Side-chain changes in a minibinder for a polymerase nucleotidyl transferase domain

The target is a polymerase nucleotidyl transferase domain-containing protein from the Bacteroidota/Chlorobiota group.

Target sequence: MENKEYIKPVELIKEYLAEQGINVSGLFLFGSRARGDNNPDSDYDLMIVVDKDFQQGEKRKLVSKIYKHLIENDSVLNIDLVIKPIEYYNWESQNIGFLSYSVKKEGILV

Starting binder: DEELISLLRDIFKEKRNDFDEAKEFVEKNVGDISSEDKEDFIRVLRRAAKIPPKVSPQQLSKILMRYFRTLVQ

Predicted structure:
Amino acid sequence: MENKEYIKPVELIKEYLAEQGINVSGLFLFGSRARGDNNPDSDYDLMIVVDKDFQQGEKRKLVSKIYKHLIENDSVLNIDLVIKPIEYYNWESQNIGFLSYSVKKEGILV
Amino acid sequence: DEELISLLRDIFKEKRNDFDEAKEFVEKNVGDISSEDKEDFIRVLRRAAKIPPKVSPQQLSKILMRYFRTLVQ
């Protein structure tokens, strides 16, 4: 059985986004922790793929509110969040050189 | 803001170089974030200062500064 520190923070993220009426199309762990070549101090890189278009600054504000929610619920795991609208994810995941390409190739659905 | 810097100092504790970097960054940028976001950050810092000792100060400092950076511009 694997101990996974990110399970509770992921639950908090999904709950918060559902409360905001935001449809999550996928939530992926990626980077060194997904590949298994991390060290103990490595960040947890999470990509949140959402079915929502953002106005200027709106995405950054949503990320801020997610961090606030996590910390207010005593979740201080070193998570690095990336939010992608599904349209951008779909296009970028087909193109080498974009982060979503790596996420599609080696990401873990959480 | 004296409370903000005091809270940062309490959270960073023994990591003086990291505290100096965080203080400089916060002082340079706090005037560029909204009053609402500043109050949210202070509230989060107050919460974070009470988190049990089992969480390393370095890990806590990283996530708090990551949060602050999302508030800047």
């Amino acid at each position: 059985m694997e101990n996974k520190e990110y399970i509770k923070p992921v639950e908090l993220i999904k709950e918060y986004l559902a409360e905001q009426g935001i449809n999550v199309s996928g939530l992926f762990l990626f980077g060194s922790r997904a590949r298994g070549d991390n060290n103990p101090d490595s960040d947890y890189d999470l990509m949140i793929v959402v079915d929502k278009d953002f106005q200027q600054g709106e995405k950054r504000k949503l990320v801020s509110k997610i961090y606030k929610h996590l910390i207010e619920n005593d979740s201080v795991l070193n998570i690095d969040l990336v939010i992608k609208p599904i349209e951008y994810y779909n296009w970028e995941s087909q193109n080498i050189g974009f982060l979503s390409y790596s996420v599609k190739k080696e990401g873990i659905l959480v | 803001d004296e409370e903000l810097i005091s809270l940062l100092r309490d959270i960073f504790k023994e990591k003086r170089n990291d505290f100096d970097e965080a203080k400089e960054f916060v002082e340079k940028n706090v005037g560029d974030i909204s009053s609402e976001d500043k109050e949210d950050f202070i509230r989060v810092l107050r919460r974070a200062a009470k988190i049990p000792p089992k969480v390393s100060p370095q890990q806590l400092s990283k996530i708090l500064m990551r949060y602050f950076r999302t508030l800047v511009q």

The site comprises a helical face from Arg60 to Glu72, the following loop and strand through Asp80, and a separate loop carrying Asp41 and Asp43. The binder meets it mainly with helices 3 and 4. All structures and outcomes here are computed, not measured, and come from assessing the interfaces of predicted complexes. Below, residues belong to the binder unless assigned to the target.

(1) D40H/Y67W/L71V/Q73L comes out far behind the starting design in the prediction. No reliable pose emerges, so the new contacts are unknown. Previously, Asp40 paired with target Lys68, while Tyr67 on helix 4 lay against target Ser64, Tyr67, Lys68 and Ile71.

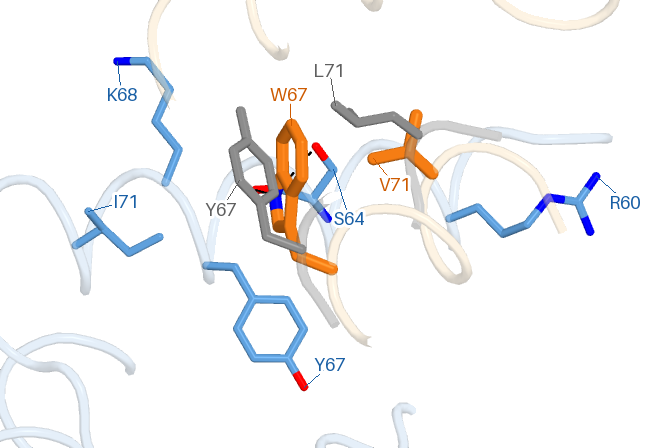
Y67W and L71V near target Ser64, Tyr67, Lys68 and Ile71, with old side chains gray, new ones orange and target residues blue. Each close-up shows one of several predicted models, with close polar atoms joined by dashes; the text counts only contacts that most of the models share.

(2) With K62H/R66Q/T70K/V72Y, the modelled interaction gets much weaker. The binder cannot be placed confidently. Lys62 and Arg66 had formed salt bridges with target Asp43, and Thr70 had hydrogen-bonded to target Ser64; replacing all three plausibly unsettles helix 4.

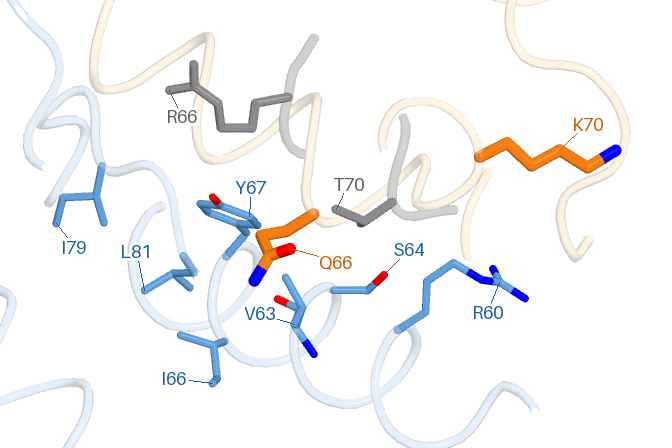
R66Q and T70K, laid onto the earlier pose, near target Ser64, Tyr67 and Ile79.

(3) A48I strengthens the modelled interaction and is carried forward. Ala48 on helix 3 had no lasting contact, whereas isoleucine reaches target Ile71. Pro53 also meets target Val76, although a few other packing contacts lapse. The larger hydrocarbon side chain probably helps by covering exposed hydrophobic surface.

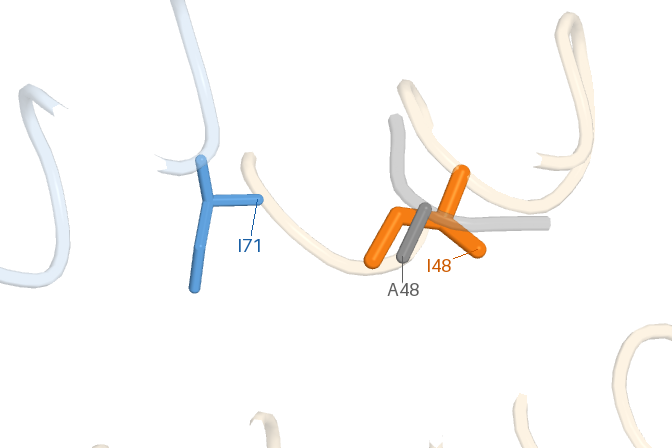
A48I beside target Ile71.

(4) R47K/I51L/Q59R/I63V comes out ahead in the prediction, and all four changes join the running best. Lys47 keeps the salt bridge to target Asp74 but loses a hydrogen bond to the backbone of target Glu72. Arg59 rests against target Asn78 instead of hydrogen-bonding to it, Val63 retains target Ile71 and Val76 while releasing that asparagine, and Leu51 stays clear. These contacts do not explain the gain.

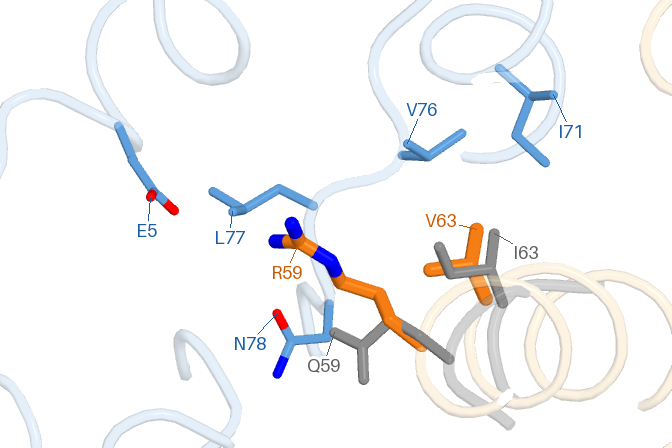
I63V and Q59R near target Ile71, Val76 and Asn78.

(5) V44I/L64W/R66L/Y67W weakens the modelled interaction sharply. The pose shifts: Leu66 leaves arginine's partners, target Asp43, Tyr67, Ile79 and Asp80, for the target helix, and Trp67 touches only target Lys68. Pro53 and Val55 lose target Val76. Removing the charge at position 66 may release an anchor.

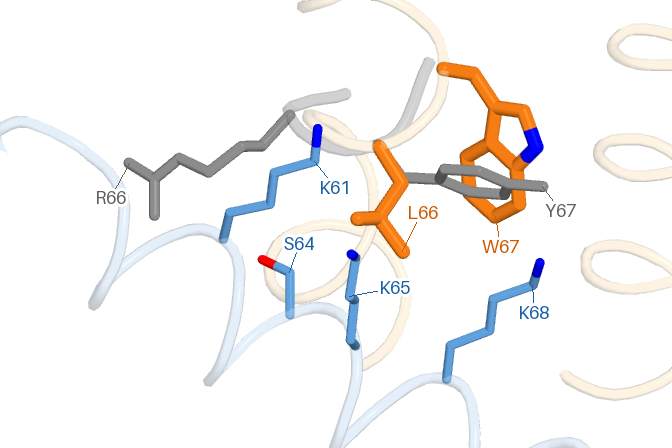
R66L and Y67W near target Ser64, Lys65 and Lys68, with the old binder laid onto the new pose.

(6) For K47R/R59Y/Y67W/Q73W, the prediction falls far behind the running best. Trp67 keeps tyrosine's packing partners and adds hydrogen bonds to target Ser64, while Tyr59 bonds to the backbone of target Asn78. However, Lys62 loses target Asp43 and Pro53 loses target Val76. The contacts leave so large a decline unexplained.

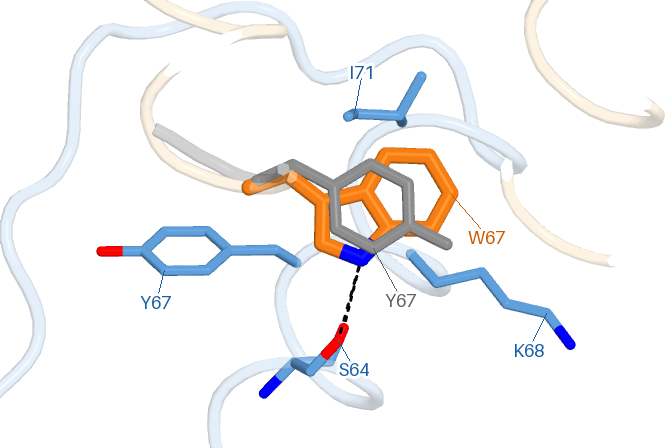
Y67W among target Ser64, Tyr67, Lys68 and Ile71.

(7) The modelled interaction is much weaker with G31S/P53G/K62R/T70S. Gly53 gives up proline's contact with target Val76, and Ser70 lacks threonine's hydrogen bond to target Ser64. Arg62 retains the salt bridge and adds a bond to the backbone of target Asp41. The smaller side chains and a more flexible loop may outweigh that addition.

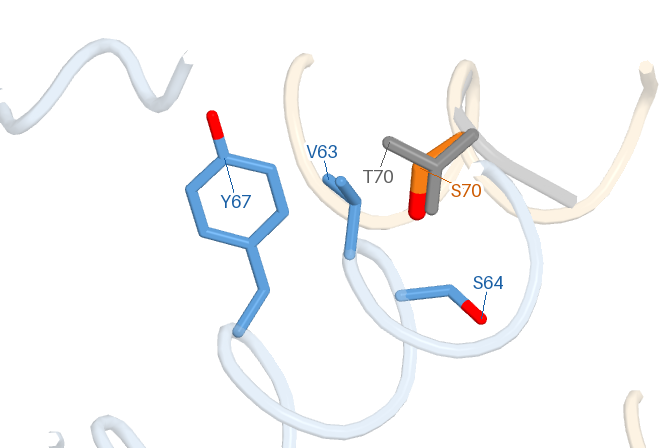
T70S beside target Val63, Ser64 and Tyr67.

(8) R43Q leaves the modelled interaction essentially unchanged and is not retained. Glutamine on helix 3 removes a positive charge near target Lys68, but Asp40 loses its salt bridge to that lysine. The effects may cancel, or both may be minor.

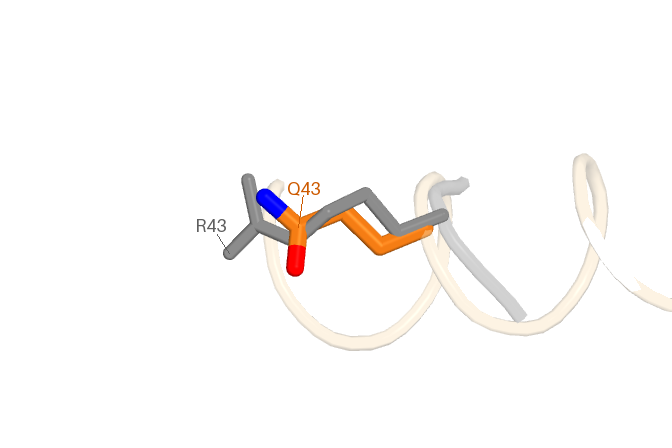
R43Q, with no target residue close enough to be drawn.

(9) K47L/K62M/V63I/R66A lands far behind in the prediction. Leu47 loses the salt bridge to target Asp74, and Met62 and Ala66 lose those to target Asp43. Ile63 adds contact with target Tyr67, but this apparently cannot compensate for removing three positive charges facing acidic residues.

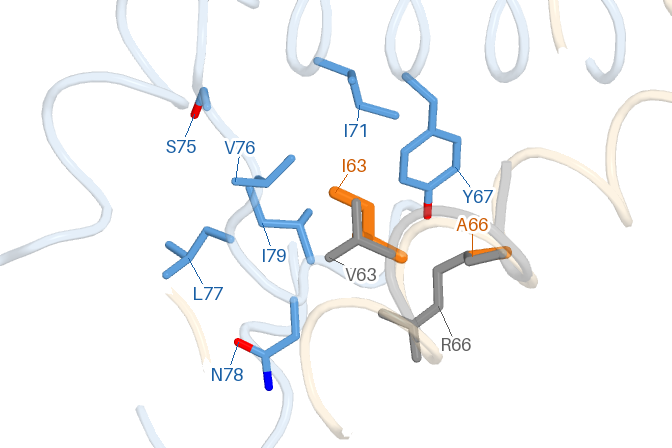
V63I and R66A near target Tyr67, Ile71, Val76 and Ile79.

(10) D37N/K47S/L64D/Q73M makes the modelled interaction far weaker. The complex has no dependable pose. The changes remove the charges paired with target Lys61 and Asp74, and Asp64 replaces a leucine that grazed target Ile71, possibly disturbing the binder's own core.

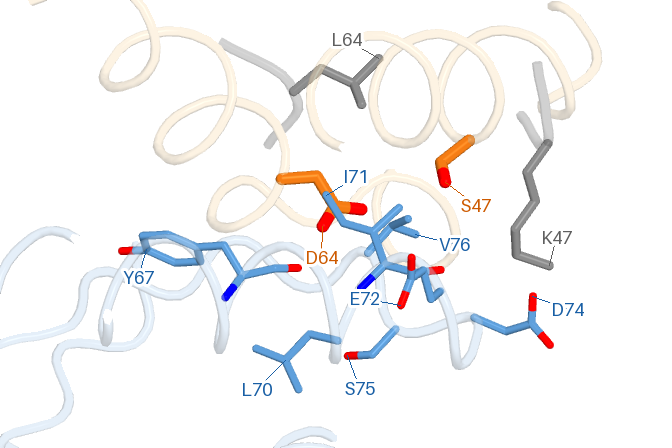
K47S and L64D, laid onto the earlier pose, near target Ile71, Glu72 and Asp74.

(11) R66M comes out behind in the prediction. Methionine still lies against target Tyr67 and Ile79, but forms neither the salt bridge to target Asp43 nor the hydrogen bond to the Ile79 backbone. This single change suggests that arginine's charged, hydrogen-bonding tip contributes something packing cannot replace.

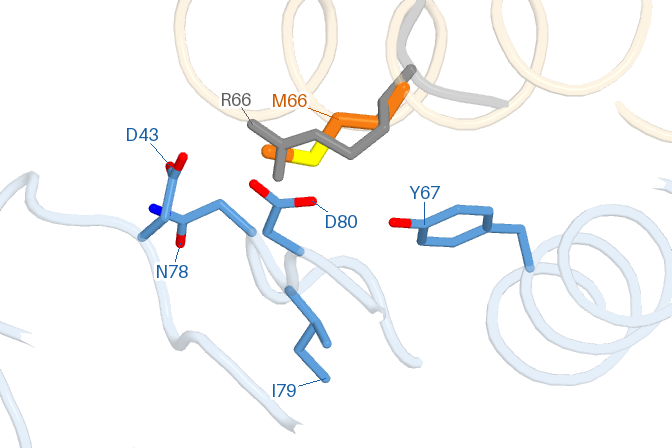
R66M among target Asp43, Tyr67, Asn78, Ile79 and Asp80.

(12) Under V44E, the modelled interaction weakens drastically. No trustworthy pose remains. Val44 on helix 3 sat against target Ile71, so glutamate would probably bring a carboxylate onto hydrophobic surface, where shedding its water is costly.

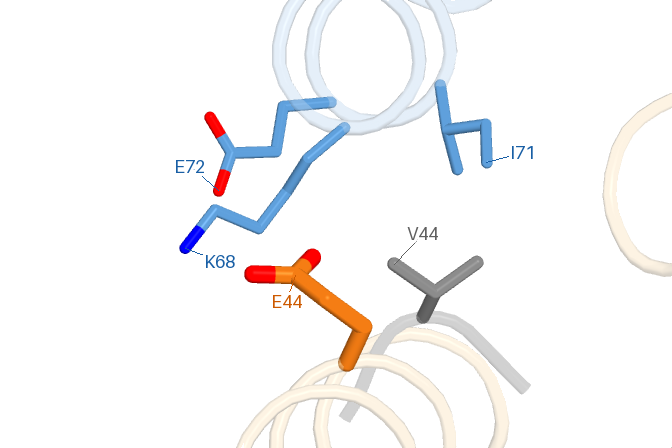
V44E near target Lys68, Ile71 and Glu72.

(13) K47R/R59E/R66K/Q73M trails the running best in the prediction. Lys66 pairs with target Asp43 and Asp80 but loses arginine's hold on target Ile79, and Lys62 loses its salt bridge. Glu59 places negative charge near target Asp41. Either repulsion or the altered polar network could be responsible.

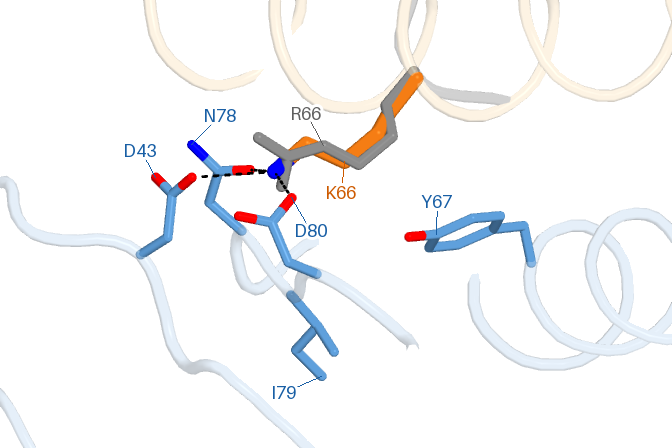
R66K among target Asp43, Tyr67, Ile79 and Asp80.

(14) With D40S, the prediction stays about level, and the change is not kept. Serine still touches target Lys68 without aspartate's salt bridge, suggesting that this charge pair contributes little.

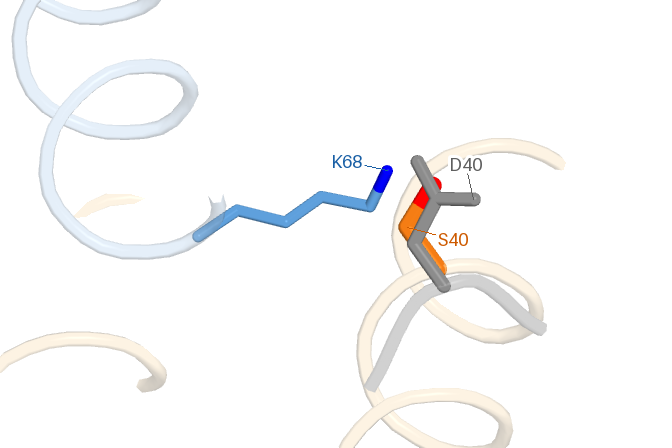
D40S beside target Lys68.

(15) V44H/K47R/R59S/V63I yields a much weaker modelled interaction. His44 contacts target Ile71 and Glu72, but Ile48 and Ile63 no longer cover that isoleucine, and Ser59 loses target Asn78. The bulkier, more polar histidine may disrupt the hydrophobic cluster, though its effect is not isolated.

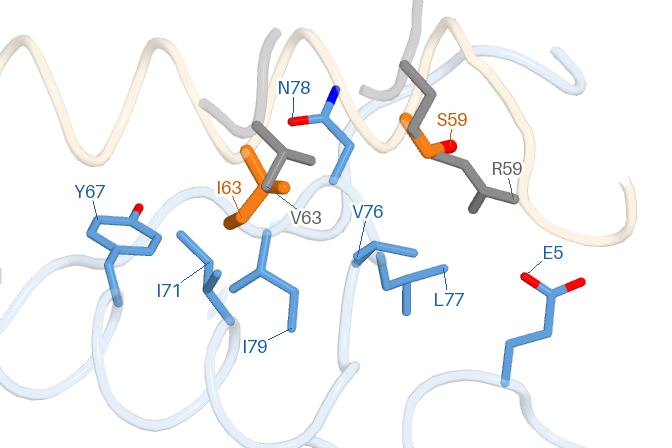
V63I and R59S near target Tyr67, Ile71, Val76 and Asn78.

(16) The prediction puts K47N/R59Y/L64V/L71Y far behind. The binder's placement is uncertain, so only the former contacts are known: Lys47 paired with target Asp74, Arg59 lay against target Asn78, and both leucines only brushed the target. No single cause can be identified.

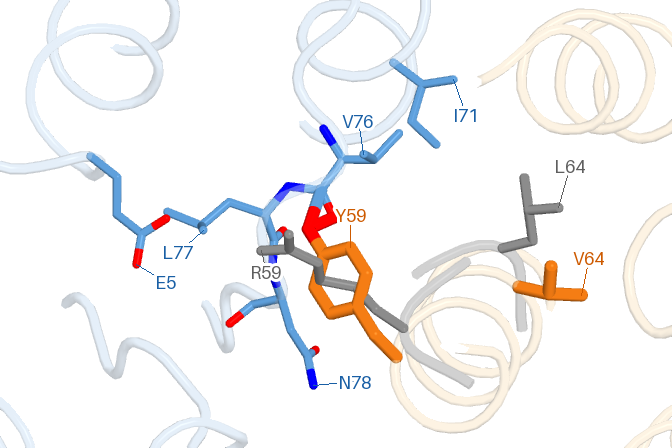
R59Y and L64V near target Ile71, Val76 and Asn78.

(17) D40Q makes no appreciable difference to the modelled interaction and is not adopted. Glutamine trades the salt bridge with target Lys68 for a hydrogen bond and keeps the packing. As with serine, a neutral polar residue appears sufficient.

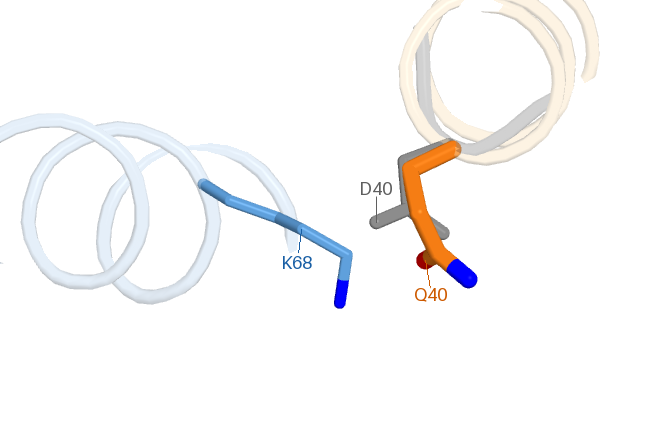
D40Q beside target Lys68.

(18) With P53K/L60K/K62F/Q73F, the modelled interaction gets weaker. Neither new lysine holds the target, whereas Pro53 had covered target Val76. Phe62 rests on target Asn78 instead of pairing with target Asp43. Both hydrophobic cover and charge matching diminish, which probably accounts for the decline.

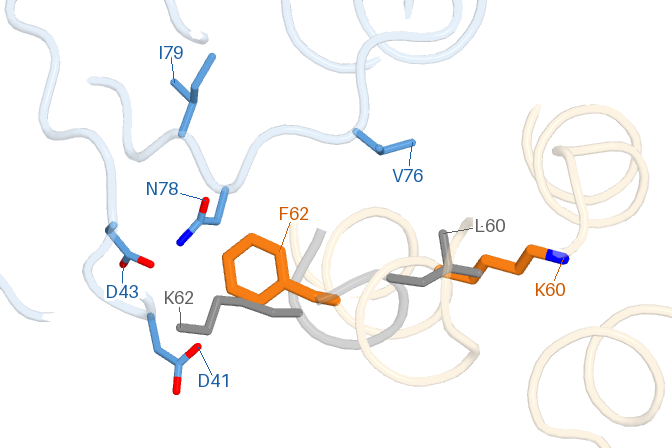
K62F and L60K near target Asp43, Val76 and Asn78.

The best design overall comes from round 4. It carries R47K/A48I/I51L/Q59R/I63V, has a confidently predicted interface, and comes out ahead of the start in the prediction.

Final binder: DEELISLLRDIFKEKRNDFDEAKEFVEKNVGDISSEDKEDFIRVLRKIAKLPPKVSPQRLSKVLMRYFRTLVQ

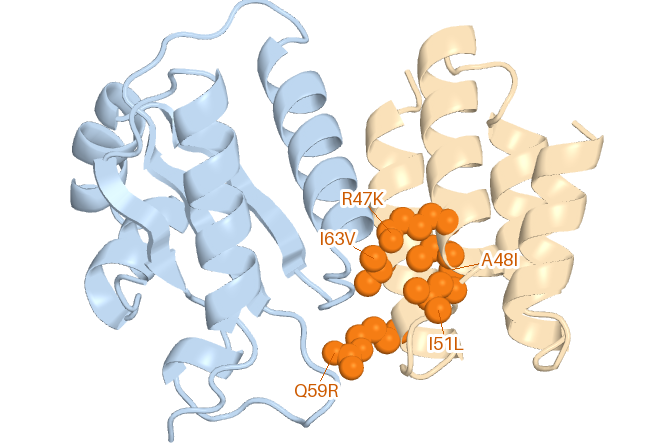
The final complex, with the target pale blue, the binder pale orange and side chains that differ from the start as orange spheres.

The predictions favor hydrophobic cover over target Ile71 and Val76, supplied by Val44, Ile48, Pro53, Val55, Val63 and Tyr67. Single changes support isoleucine over alanine at position 48 and argue against glutamate at 44. Around this patch, the predictions favor positive side chains facing acidic residues, most clearly Arg66, which pairs with target Asp43 and bonds to the backbone of target Ile79.

Support for Lys62 opposite target Asp43, a positive residue at 47 opposite target Asp74, and Thr70 bonding to target Ser64 comes only from combined changes. The same caveat applies to avoiding tryptophan at 67, although every variant carrying it falls far behind in the prediction. Positions 40 and 43 tolerate neutral polar residues. Above all, the predictions favor keeping charge off the hydrophobic patch and preserving it opposite the target's aspartates.